# Tuning an antibody Fv against a DUF952 protein

The target is a DUF952 domain-containing protein from Algimonas: MPIDPTPTPSEPAFIYKIFSPADWATFQCDGLTHGSVLDQTDGFIHFSTIGQLQGTLDRHYATAAQIVLAEIDRTALNGSELCWESSRGGALFPHLYGSLPRSALRRHWILRPGSDGRYDVSAIG

The starting Fv, numbered sequentially along each chain (H: heavy, L: light; unprefixed residues are the target's): VH: QVQLVESGGGVVQPGRSLRLSCAASGFTFSNYLMHWVRQAPGKGLEWVALIYYDGSKKYYSDSVKGRFTISRDNSKNTLYLQLKSLRPDDTAVYYCVGVQVTFVGYSTYHWGQGTLVTVSS VL: DIQMTQSPSSLSASIGDRVTITCRASRHIMDDVNWYQHKPGRAPKLLIYEADSLEAGVPSRFSGSGSGTDFTFTISSLQPEDFATYYCQQDYGPNWAFGGGTKVDIK

Folding the sequences together gives this model.
């Protein structure tokens, strides 16, 4: 028998969507979103777990002057549309094959990069 | 430490079947996504298949879809690849590759040493 | 679905040379490219992950760059142990794909 004491990680209850200010405004106005241009090209909405946020911000939002970070209760989403799929680094990322309703939104933050050019999400979660 | 050891390779005639095994030790096998990757002599690496940690999802490359079946037995810490309707171009070293399940950060990919399958008449 | 086109397929180089290998994805895959070194009789060894991040224990002469569709792998000063075949690999989704490989031979 293997002797690895590490328990299997469980799917987090909360997942996070990073919005541009323009996409955020549209989401609030429409009451739902089909995702960013990249999300629509891929055919699903990309989310991050709390542990994936810093990496995503560092790699893909380094030049963004401002973002809106949305905390989503995944249990408010259609479970058949939310899939955890292997992607960069072998990690499981939450992908929503459907629209994101505003009713799933728990909290949001308007964030700007710190003096080092990085977004600080250590206080989130 | 993670150890992955492939077995079950050998010489077989075209049209025959073979089952490869990958024995896992040093970790909790049910925490791992498992892939098969192969390399034909003189050729590059080719991804073959993926099975999720709990067996709930399986993915195959187009080159093997319908002929190969990936499976796992978590109670025996073993990954399998059933190779049916073998062709000479299935001749390759077959590697199992383990990826620890994570919902954060990066997971290092862990490779076995490979097992050779030769399909010749 | 995602194809990785790697070039060149082979090259000859001398110890001390700078070696550059490129890989192009058939669609935008963000930074989701890994680079491997593969020597005969050995399992492939991960060198670079997420396009430009160096795996632990890998010498700093290895580097990667790029995002989107175009990716570059560089050996800044080729050493005798670096003669091997190198592969890019995308992990943008569950279906992996490898480039065709680049054999680096001694000149």
């Amino acid at each position: 028998m293997p002797i690895d004491p590490t328990p299997t990680p469980s799917e987090p209850a909360f997942i996070y969507k990073i919005f541009s200010p323009a996409d955020w405004a549209t989401f609030q106005c429409d009451g739902l979103t089909h995702g960013s241009v990249l999300d629509q090209t891929d055919g699903f909405i990309h989310f991050s777990t709390i542990g994936q946020l810093q990496g995503t911000l560092d790699r893909h939002y380094a030049t963004a002057a401002q973002i809106v970070l949305a905390e989503i209760d995944r249990t408010a989403l259609n479970g058949s549309e939310l899939c955890w799929e292997s992607s960069r680094g072998g990690a499981l990322f939450p992908h929503l094959y459907g629209s994101l309703p505003r009713s799933a939104l728990r909290r949001h933050w308007i964030l700007r990069p710190g003096s080092d050019g990085r977004y600080d999400v250590s206080a989130i979660g | 430490q993670v150890q992955l050891v492939e077995s079950g390779g050998g010489v077989v005639q075209p049209g025959r079947s073979l089952r490869l095994s990958c024995a896992a030790s040093g970790f909790t096998f049910s925490n791992y996504l498992m892939h098969w990757v192969r390399q034909a002599p003189g050729k590059g690496l080719e991804w073959v298949a993926l099975i999720y940690y709990d067996g709930s999802k399986k993915y195959y490359s187009d080159s093997v879809k319908g002929r190969f079946t990936i499976s796992r037995d978590n109670s025996k810490n073993t990954l399998y690849l059933q190779l049916k309707s073998l062709r000479p171009d299935d001749t390759a070293v077959y590697y199992c590759v383990g990826v620890q399940v994570t919902f954060v950060g990066y997971s290092t990919y862990h490779w076995g040493q490979g097992t050779l399958v030769t399909v010749s008449s | 679905d995602i194809q990785m086109t790697q070039s060149p397929s082979s090259l000859s180089a001398s110890i001390g040379d700078r070696v550059t290998i490129t890989c192009r994805a058939s669609r935008h895959i963000m930074d989701d490219v890994n680079w491997y070194q593969h020597k005969p009789g050995r399992a492939p060894k991960l060198l670079i992950y997420e396009a430009d991040s160096l795996e632990a224990g890998v010498p700093s002469r290895f580097s990667g760059s790029g995002s989107g569709t175009d990716f570059t792998f560089t050996i800044s000063s080729l050493q005798p142990e670096d003669f091997a075949t190198y592969y890019c690999q995308q992990d943008y989704g569950p279906n992996w794909a490898f480039g065709g490989g680049t054999k680096v031979d001694i000149k």

Nothing here is measured: every structure and every effect on binding is a model's prediction.

## Trial 1

Q: Might the variant with H:Y106→H and L:D32→N be expected to bind the target more poorly?

A: No; it should bind better, and it becomes the working design. In CDR-H3, H:Y106 rests against G89, whereas histidine hydrogen-bonds to that residue's backbone. In CDR-L1, L:N32 keeps the aspartate's hydrogen bond to S87 and its packing on R88. The new bond may help, but the two effects cannot be separated.

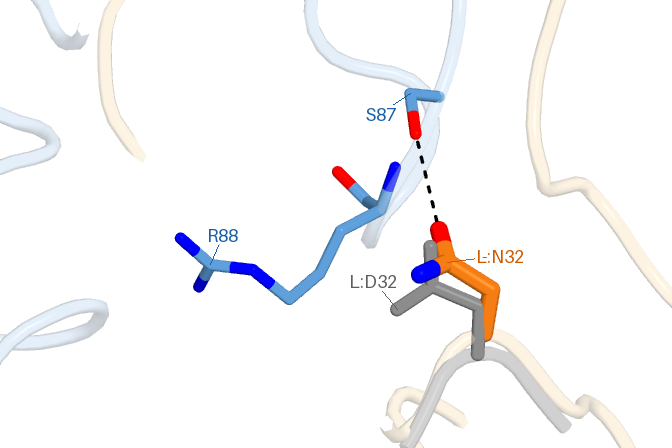
L:D32→N beside S87 and R88, with the old side chain gray, the new one orange and target residues blue. Dashes in these pictures mark polar contacts in a single prediction; the discussion ignores those that don't recur across predictions.

## Trial 2

Q: Would H:N31→Q, L:D91→G and L:G93→Y make a stronger or a weaker candidate for binding?

A: Weaker, the prediction suggests. In CDR-H1, the longer glutamine loses H:N31's hydrogen bond to the T6 backbone. In CDR-L3, L:G91 gives up a backbone bond to S87, while L:Y93 reaches D42 and F44. The salt bridge from L:R27 to D42 also goes, so the losses may outweigh the tyrosine's new contacts.

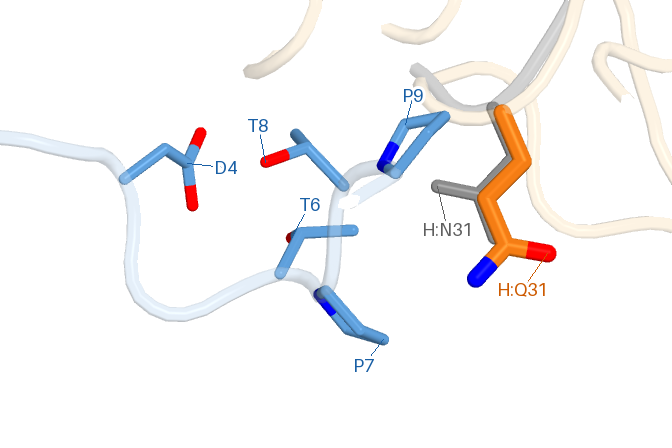
H:N31→Q near D4, T6, P7, T8 and P9.

## Trial 3

Q: How does L:D91→S affect how well the binder recognises the target?

A: Predicted recognition suffers badly, and the model cannot place the binder reliably. L:D91 bonds to S87 through its backbone, which serine could also do, so that contact does not explain the result. Perhaps the acid shapes CDR-L3 or complements nearby R88.

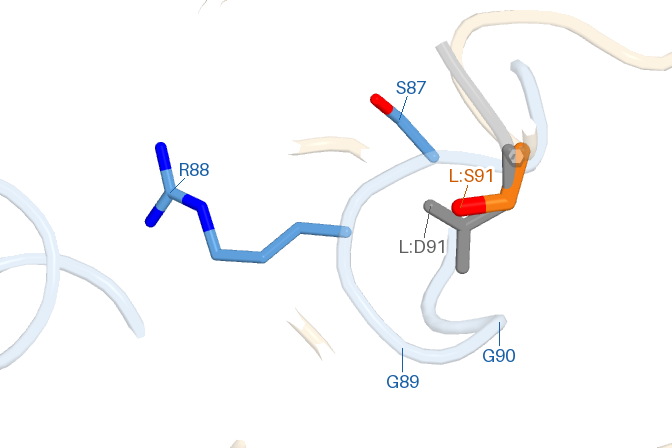
L:D91→S beside S87, R88, G89 and G90.

## Trial 4

Q: Might H:G105→Y with H:Y109→R be expected to bind more poorly?

A: Yes, poorer binding is expected. Both CDR-H3 positions start with little contact. H:Y105 spreads across Q52, T56, R59 and F93 and hydrogen-bonds to H60 and R88, while H:R109 only grazes R88 and G89. However, H:S107 loses its backbone bond to G89, and L:E50 its salt bridge to R59. The bulky ring may displace useful contacts, or the arginine may sit poorly near R88.

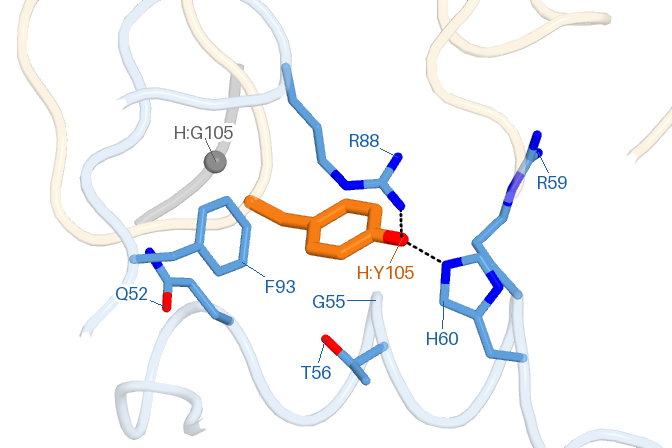
H:G105→Y among Q52, G55, T56, R59, H60, R88 and F93.

## Trial 5

Q: Would H:F103→Y, L:E50→D and L:P94→N give a stronger or a weaker candidate?

A: Stronger, by prediction, and all three enter the working design. H:Y103 in CDR-H3 keeps phenylalanine's packing on P9 through P12, W84 and L92. In CDR-L2, the shorter L:D50 retains salt bridges to R59 and R88 and adds a hydrogen bond to the G89 backbone. L:N94 in CDR-L3 loses proline's packing on E85, though it may free the loop. No single substitution can take the credit.

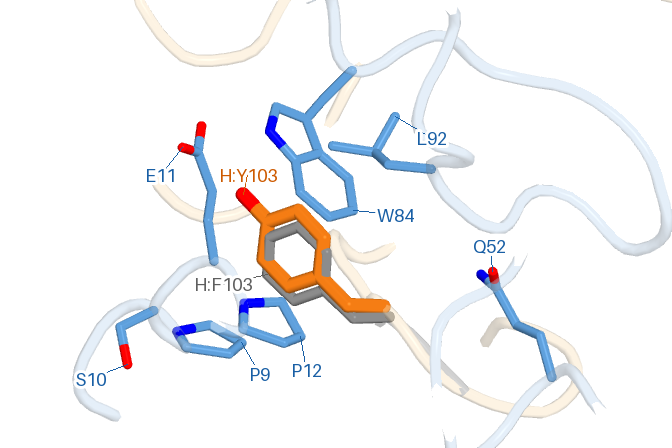
H:F103→Y against P9 through P12, Q52, W84 and L92.

## Trial 6

Q: What do H:L33→K, H:S107→K and L:D52→P do to recognition?

A: Recognition is predicted to suffer greatly, with no dependable binding arrangement. Beforehand, H:L33 in CDR-H1 packs on L92, H:S107 in CDR-H3 lies along G89 and G90, and L:D52 in CDR-L2 pairs with R59. Putting charges into close-packed spots and removing an arginine's partner could each be costly.

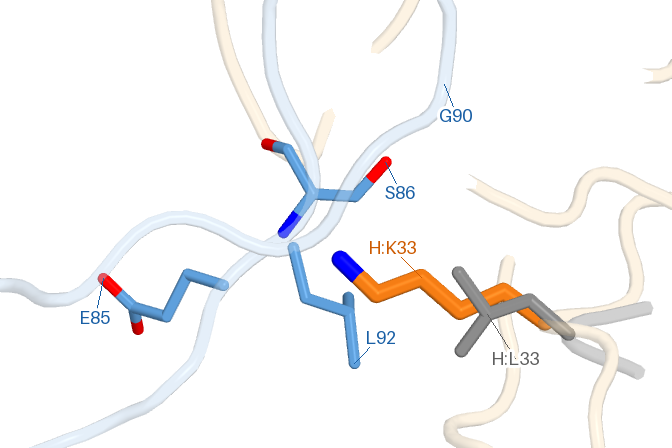
H:L33→K near E85, S86, G90 and L92, with the variant overlaid on the earlier design's pose.

## Trial 7

Q: Might the L:G93→L variant be expected to bind more poorly?

A: No; it should bind better, and it becomes the working design. Glycine only brushes S86 and S87, whereas leucine packs on F44 and E85. Its CDR-L3 neighbours also engage, L:Y92 hydrogen-bonding to S87 and L:N94 to the S86 backbone. Leucine probably covers an open patch and steadies the loop against the target's strand.

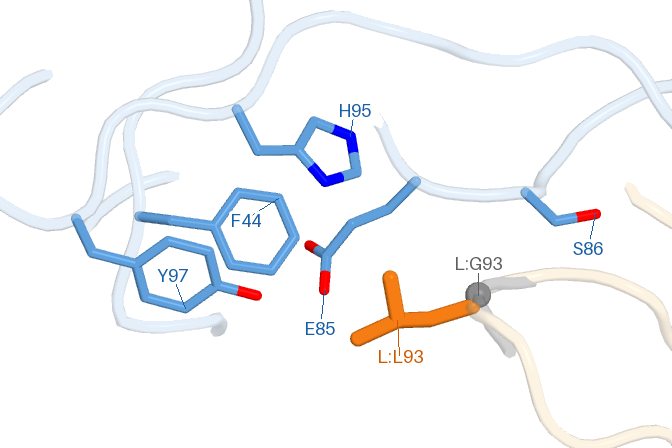
L:G93→L near F44, E85, S86, H95 and Y97.

## Trial 8

Q: Would H:Y109→W make a stronger or a weaker candidate?

A: Neither; predicted binding seems equivalent, so tyrosine stays. Both rings pack on G89, and the hydrogen bond simply moves from the backbone of G90 to that of G89. Either aromatic apparently suits this glycine turn.

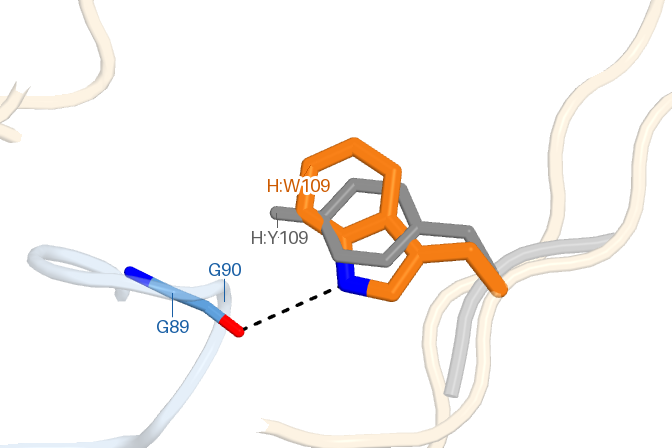
H:Y109→W beside G89 and G90.

## Trial 9

Q: How does recognition respond to H:G105→N together with H:Y109→W?

A: Predicted recognition looks essentially the same, and neither is kept. Asparagine adds a hydrogen bond to the G51 backbone, which glycine only skims. The tryptophan now sits loosely by G89 and G90, and H:Y52 loses its packing on L92. Gains and losses seem to cancel.

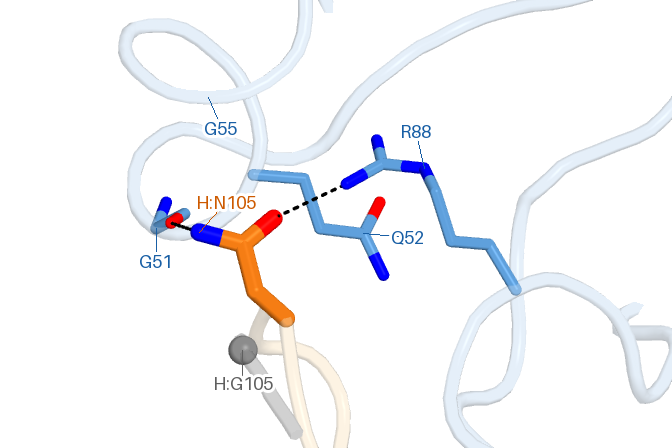
H:G105→N near G51, Q52, G55 and R88.

## Trial 10

Q: Might H:N31→S, L:D91→I and L:N94→P be expected to weaken binding?

A: Yes, much poorer binding is expected. The shorter H:S31 drops asparagine's hydrogen bonds to T6 and T8. L:P94, with no amide hydrogen to donate, loses the bonds to E85 and S86. L:I91 trades a bond to G89 for contacts with S87 and R88, but also removes the acid that trial 3 suggests is important.

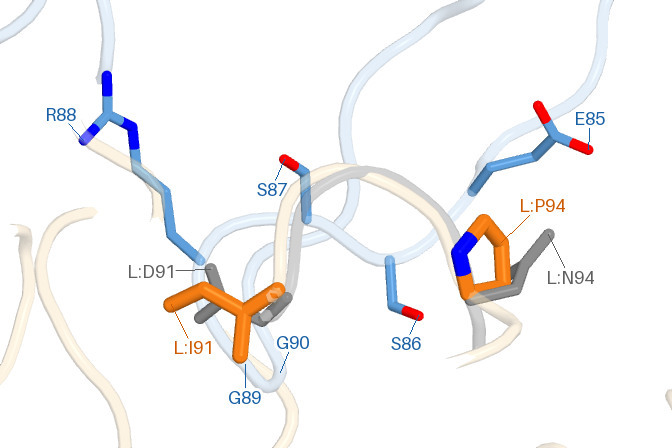
L:D91→I and L:N94→P along E85 through G90.

## Trial 11

Q: Would H:F27→G with H:T102→V be a stronger or a weaker candidate?

A: Far weaker, it is predicted, and the binder shifts position. In CDR-H3, H:T102 packs on A91 and pairs backbones with L92; valine does neither and only grazes P2. H:F27 has little target contact and glycine has no lasting one, but the ring may support CDR-H1 from within. Either substitution could unsettle its loop.

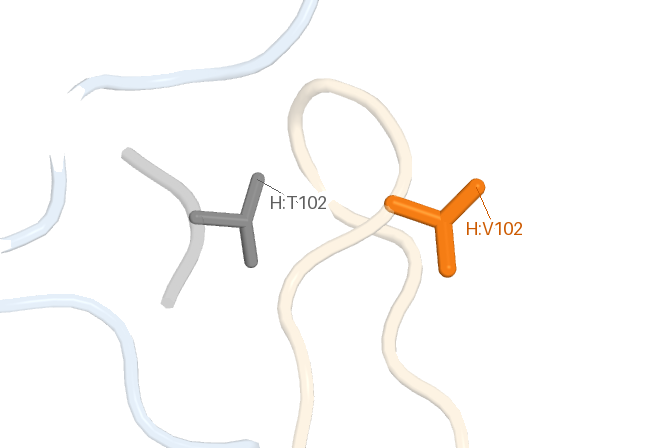
H:T102→V with the old binder overlaid on the new pose, and no target residue close enough to draw.

## Trial 12

Q: What is the effect on recognition of H:Y52→R, H:Y103→L and H:Y109→K?

A: Predicted recognition suffers severely. In CDR-H2, H:R52 bonds to the W84 backbone but gives up tyrosine's packing on E85 and L92 and its bond to S86. H:L103 still reaches P9, W84 and L92, but not S10 through P12. H:K109 lets go of the glycine turn. Broad rings seem to cover these surfaces better, though the blame cannot be divided.

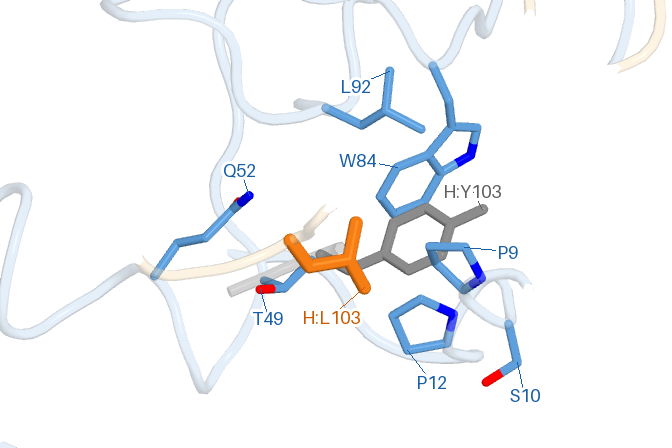
H:Y103→L near P9, S10, P12, T49, Q52, W84 and L92.

## Trial 13

Q: Might the variant with H:Y52→N and H:Y53→L be expected to bind more poorly?

A: Yes, poorer binding is expected. Neither new CDR-H2 residue holds a steady contact, and H:K57 loses its bond to the W84 backbone. H:Y53 only brushes E11 and L92 to begin with, so the likelier cost is losing H:Y52's hold on E85, S86 and L92.

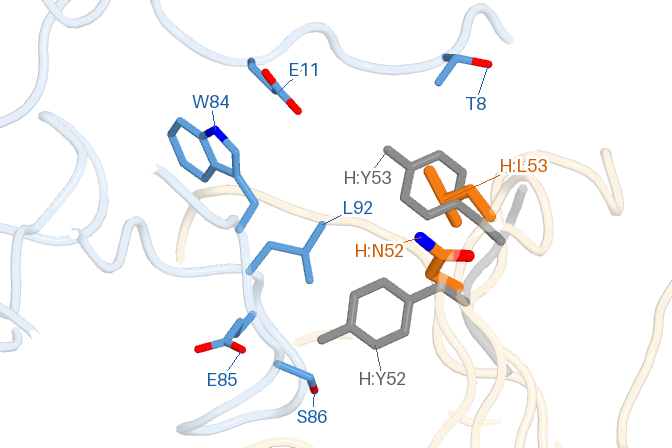
H:Y52→N and H:Y53→L near T8, E11, W84, E85, S86 and L92.

## Trial 14

Q: Would H:Y103→F, L:M30→L and L:L93→P yield a stronger or a weaker candidate?

A: Much weaker, according to the prediction. H:F103 keeps the tyrosine's contacts, but L:L30 in CDR-L1 holds only L38 where methionine also reaches H60. L:P93 keeps E85, loses F44 and may constrain CDR-L3. Farther away, H:N31 loses bonds to T6 and T8. The light-chain substitutions are plausible causes, though neither is isolated.

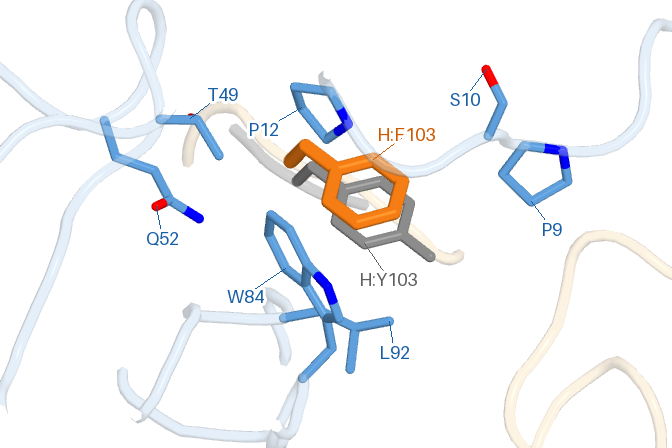
H:Y103→F near P9, S10, P12, T49, Q52, W84 and L92.

## Trial 15

Q: How do H:L33→Y, H:Y53→Q and L:D31→Q bear on recognition?

A: Recognition is predicted to suffer. H:Y33 keeps L92 and adds contacts with S86 and G90, while H:Q53 remains peripheral. In CDR-L1, L:Q31 replaces a salt bridge to R59 with a neutral hydrogen bond and no longer packs on H60. The lost charge may matter, as may L:D91 losing its bond to G89.

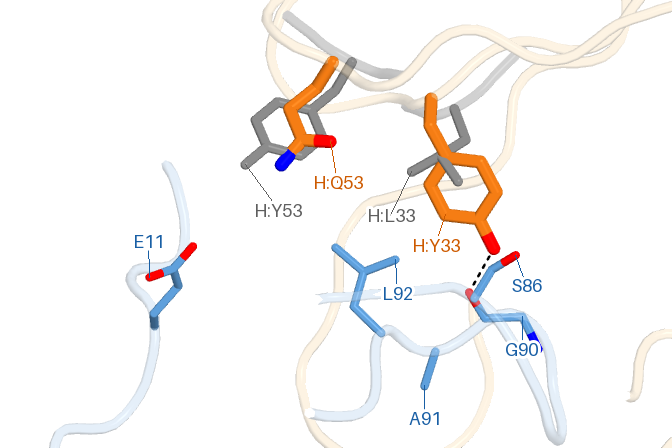
H:L33→Y and H:Y53→Q near E11, S86, G90, A91 and L92.

## Trial 16

Q: Might H:S30→N, L:M30→L and L:L93→G be expected to impair binding?

A: Yes, poorer binding is expected. H:N30 in CDR-H1 grazes T8 just as serine does, and L:L30 this time keeps both L38 and H60. L:G93 gives up F44 and E85, and its neighbours lose hydrogen bonds to E85, S86 and S87. This mirrors trial 7 and points to the missing leucine.

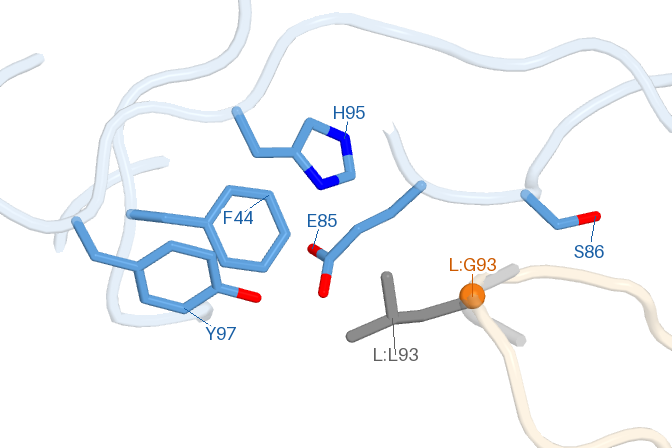
L:L93→G near F44, E85, S86, H95 and Y97.

## Trial 17

Q: Would H:V99→I with L:D50→E be a stronger or a weaker candidate?

A: Neither; the predictions seem equivalent, so the working design stands. In CDR-H3, isoleucine packs on G90 as valine does. L:E50 keeps the salt bridge to R59, gains one to R88 and loses the bond to G89. Either acid appears to suit these arginines.

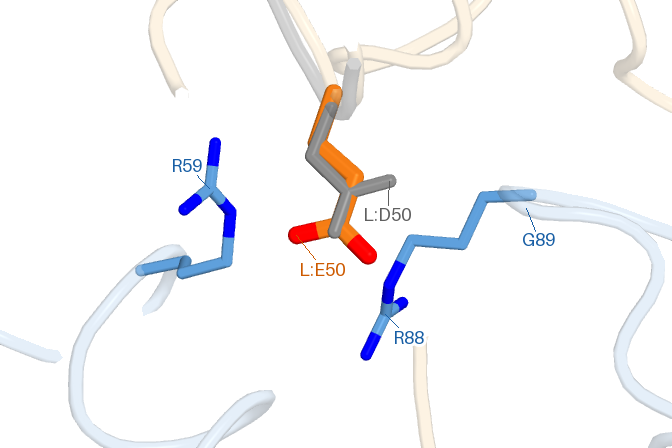
L:D50→E beside R59, R88 and G89.

## What this target wants

The best design comes from trial 7 and carries H:F103→Y, H:Y106→H, L:D32→N, L:E50→D, L:G93→L and L:P94→N. It is predicted to bind far better than the starting Fv, with a confidently modelled interface.

Its sequence is: VH: QVQLVESGGGVVQPGRSLRLSCAASGFTFSNYLMHWVRQAPGKGLEWVALIYYDGSKKYYSDSVKGRFTISRDNSKNTLYLQLKSLRPDDTAVYYCVGVQVTYVGHSTYHWGQGTLVTVSS VL: DIQMTQSPSSLSASIGDRVTITCRASRHIMDNVNWYQHKPGRAPKLLIYDADSLEAGVPSRFSGSGSGTDFTFTISSLQPEDFATYYCQQDYLNNWAFGGGTKVDIK

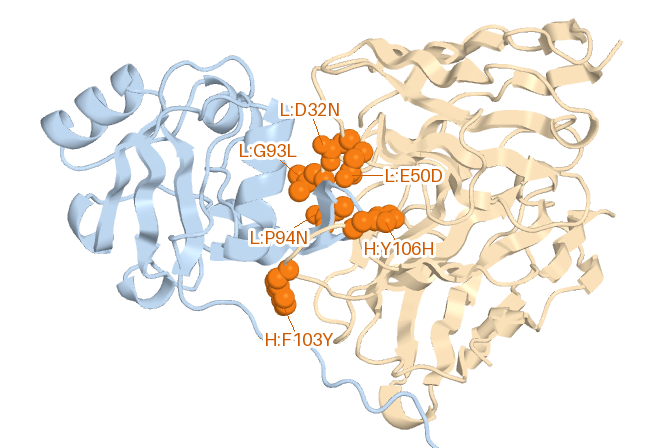
The whole final complex, with the target pale blue, the binder pale orange and side chains that differ from the start as orange spheres.

The predictions favor a binder that grips the target from W84 to L92 with both chains. On the heavy chain, they favor aromatics at H:103 against P9 through P12, W84 and L92, at H:52 against E85 and L92, and at H:109 over G89. They also favor keeping H:L33 on L92, H:T102 and H:S107 for backbone pairing, and H:N31 for T6 and T8.

On the light chain, they favor acids at L:31, L:50 and L:52 around R59, and aspartate at L:91. The clearest single gain is leucine at L:93, which covers F44 and appears to help L:Y92 and L:N94 bond to the strand.

The predictions argue against serine at L:91 and glycine at L:93. Less firmly, because the substitutions come in groups, they disfavor proline at L:93, basic residues facing the glycine turn or L92, and the loss of interface rings or acids. New contacts seem to help only when the existing ones survive.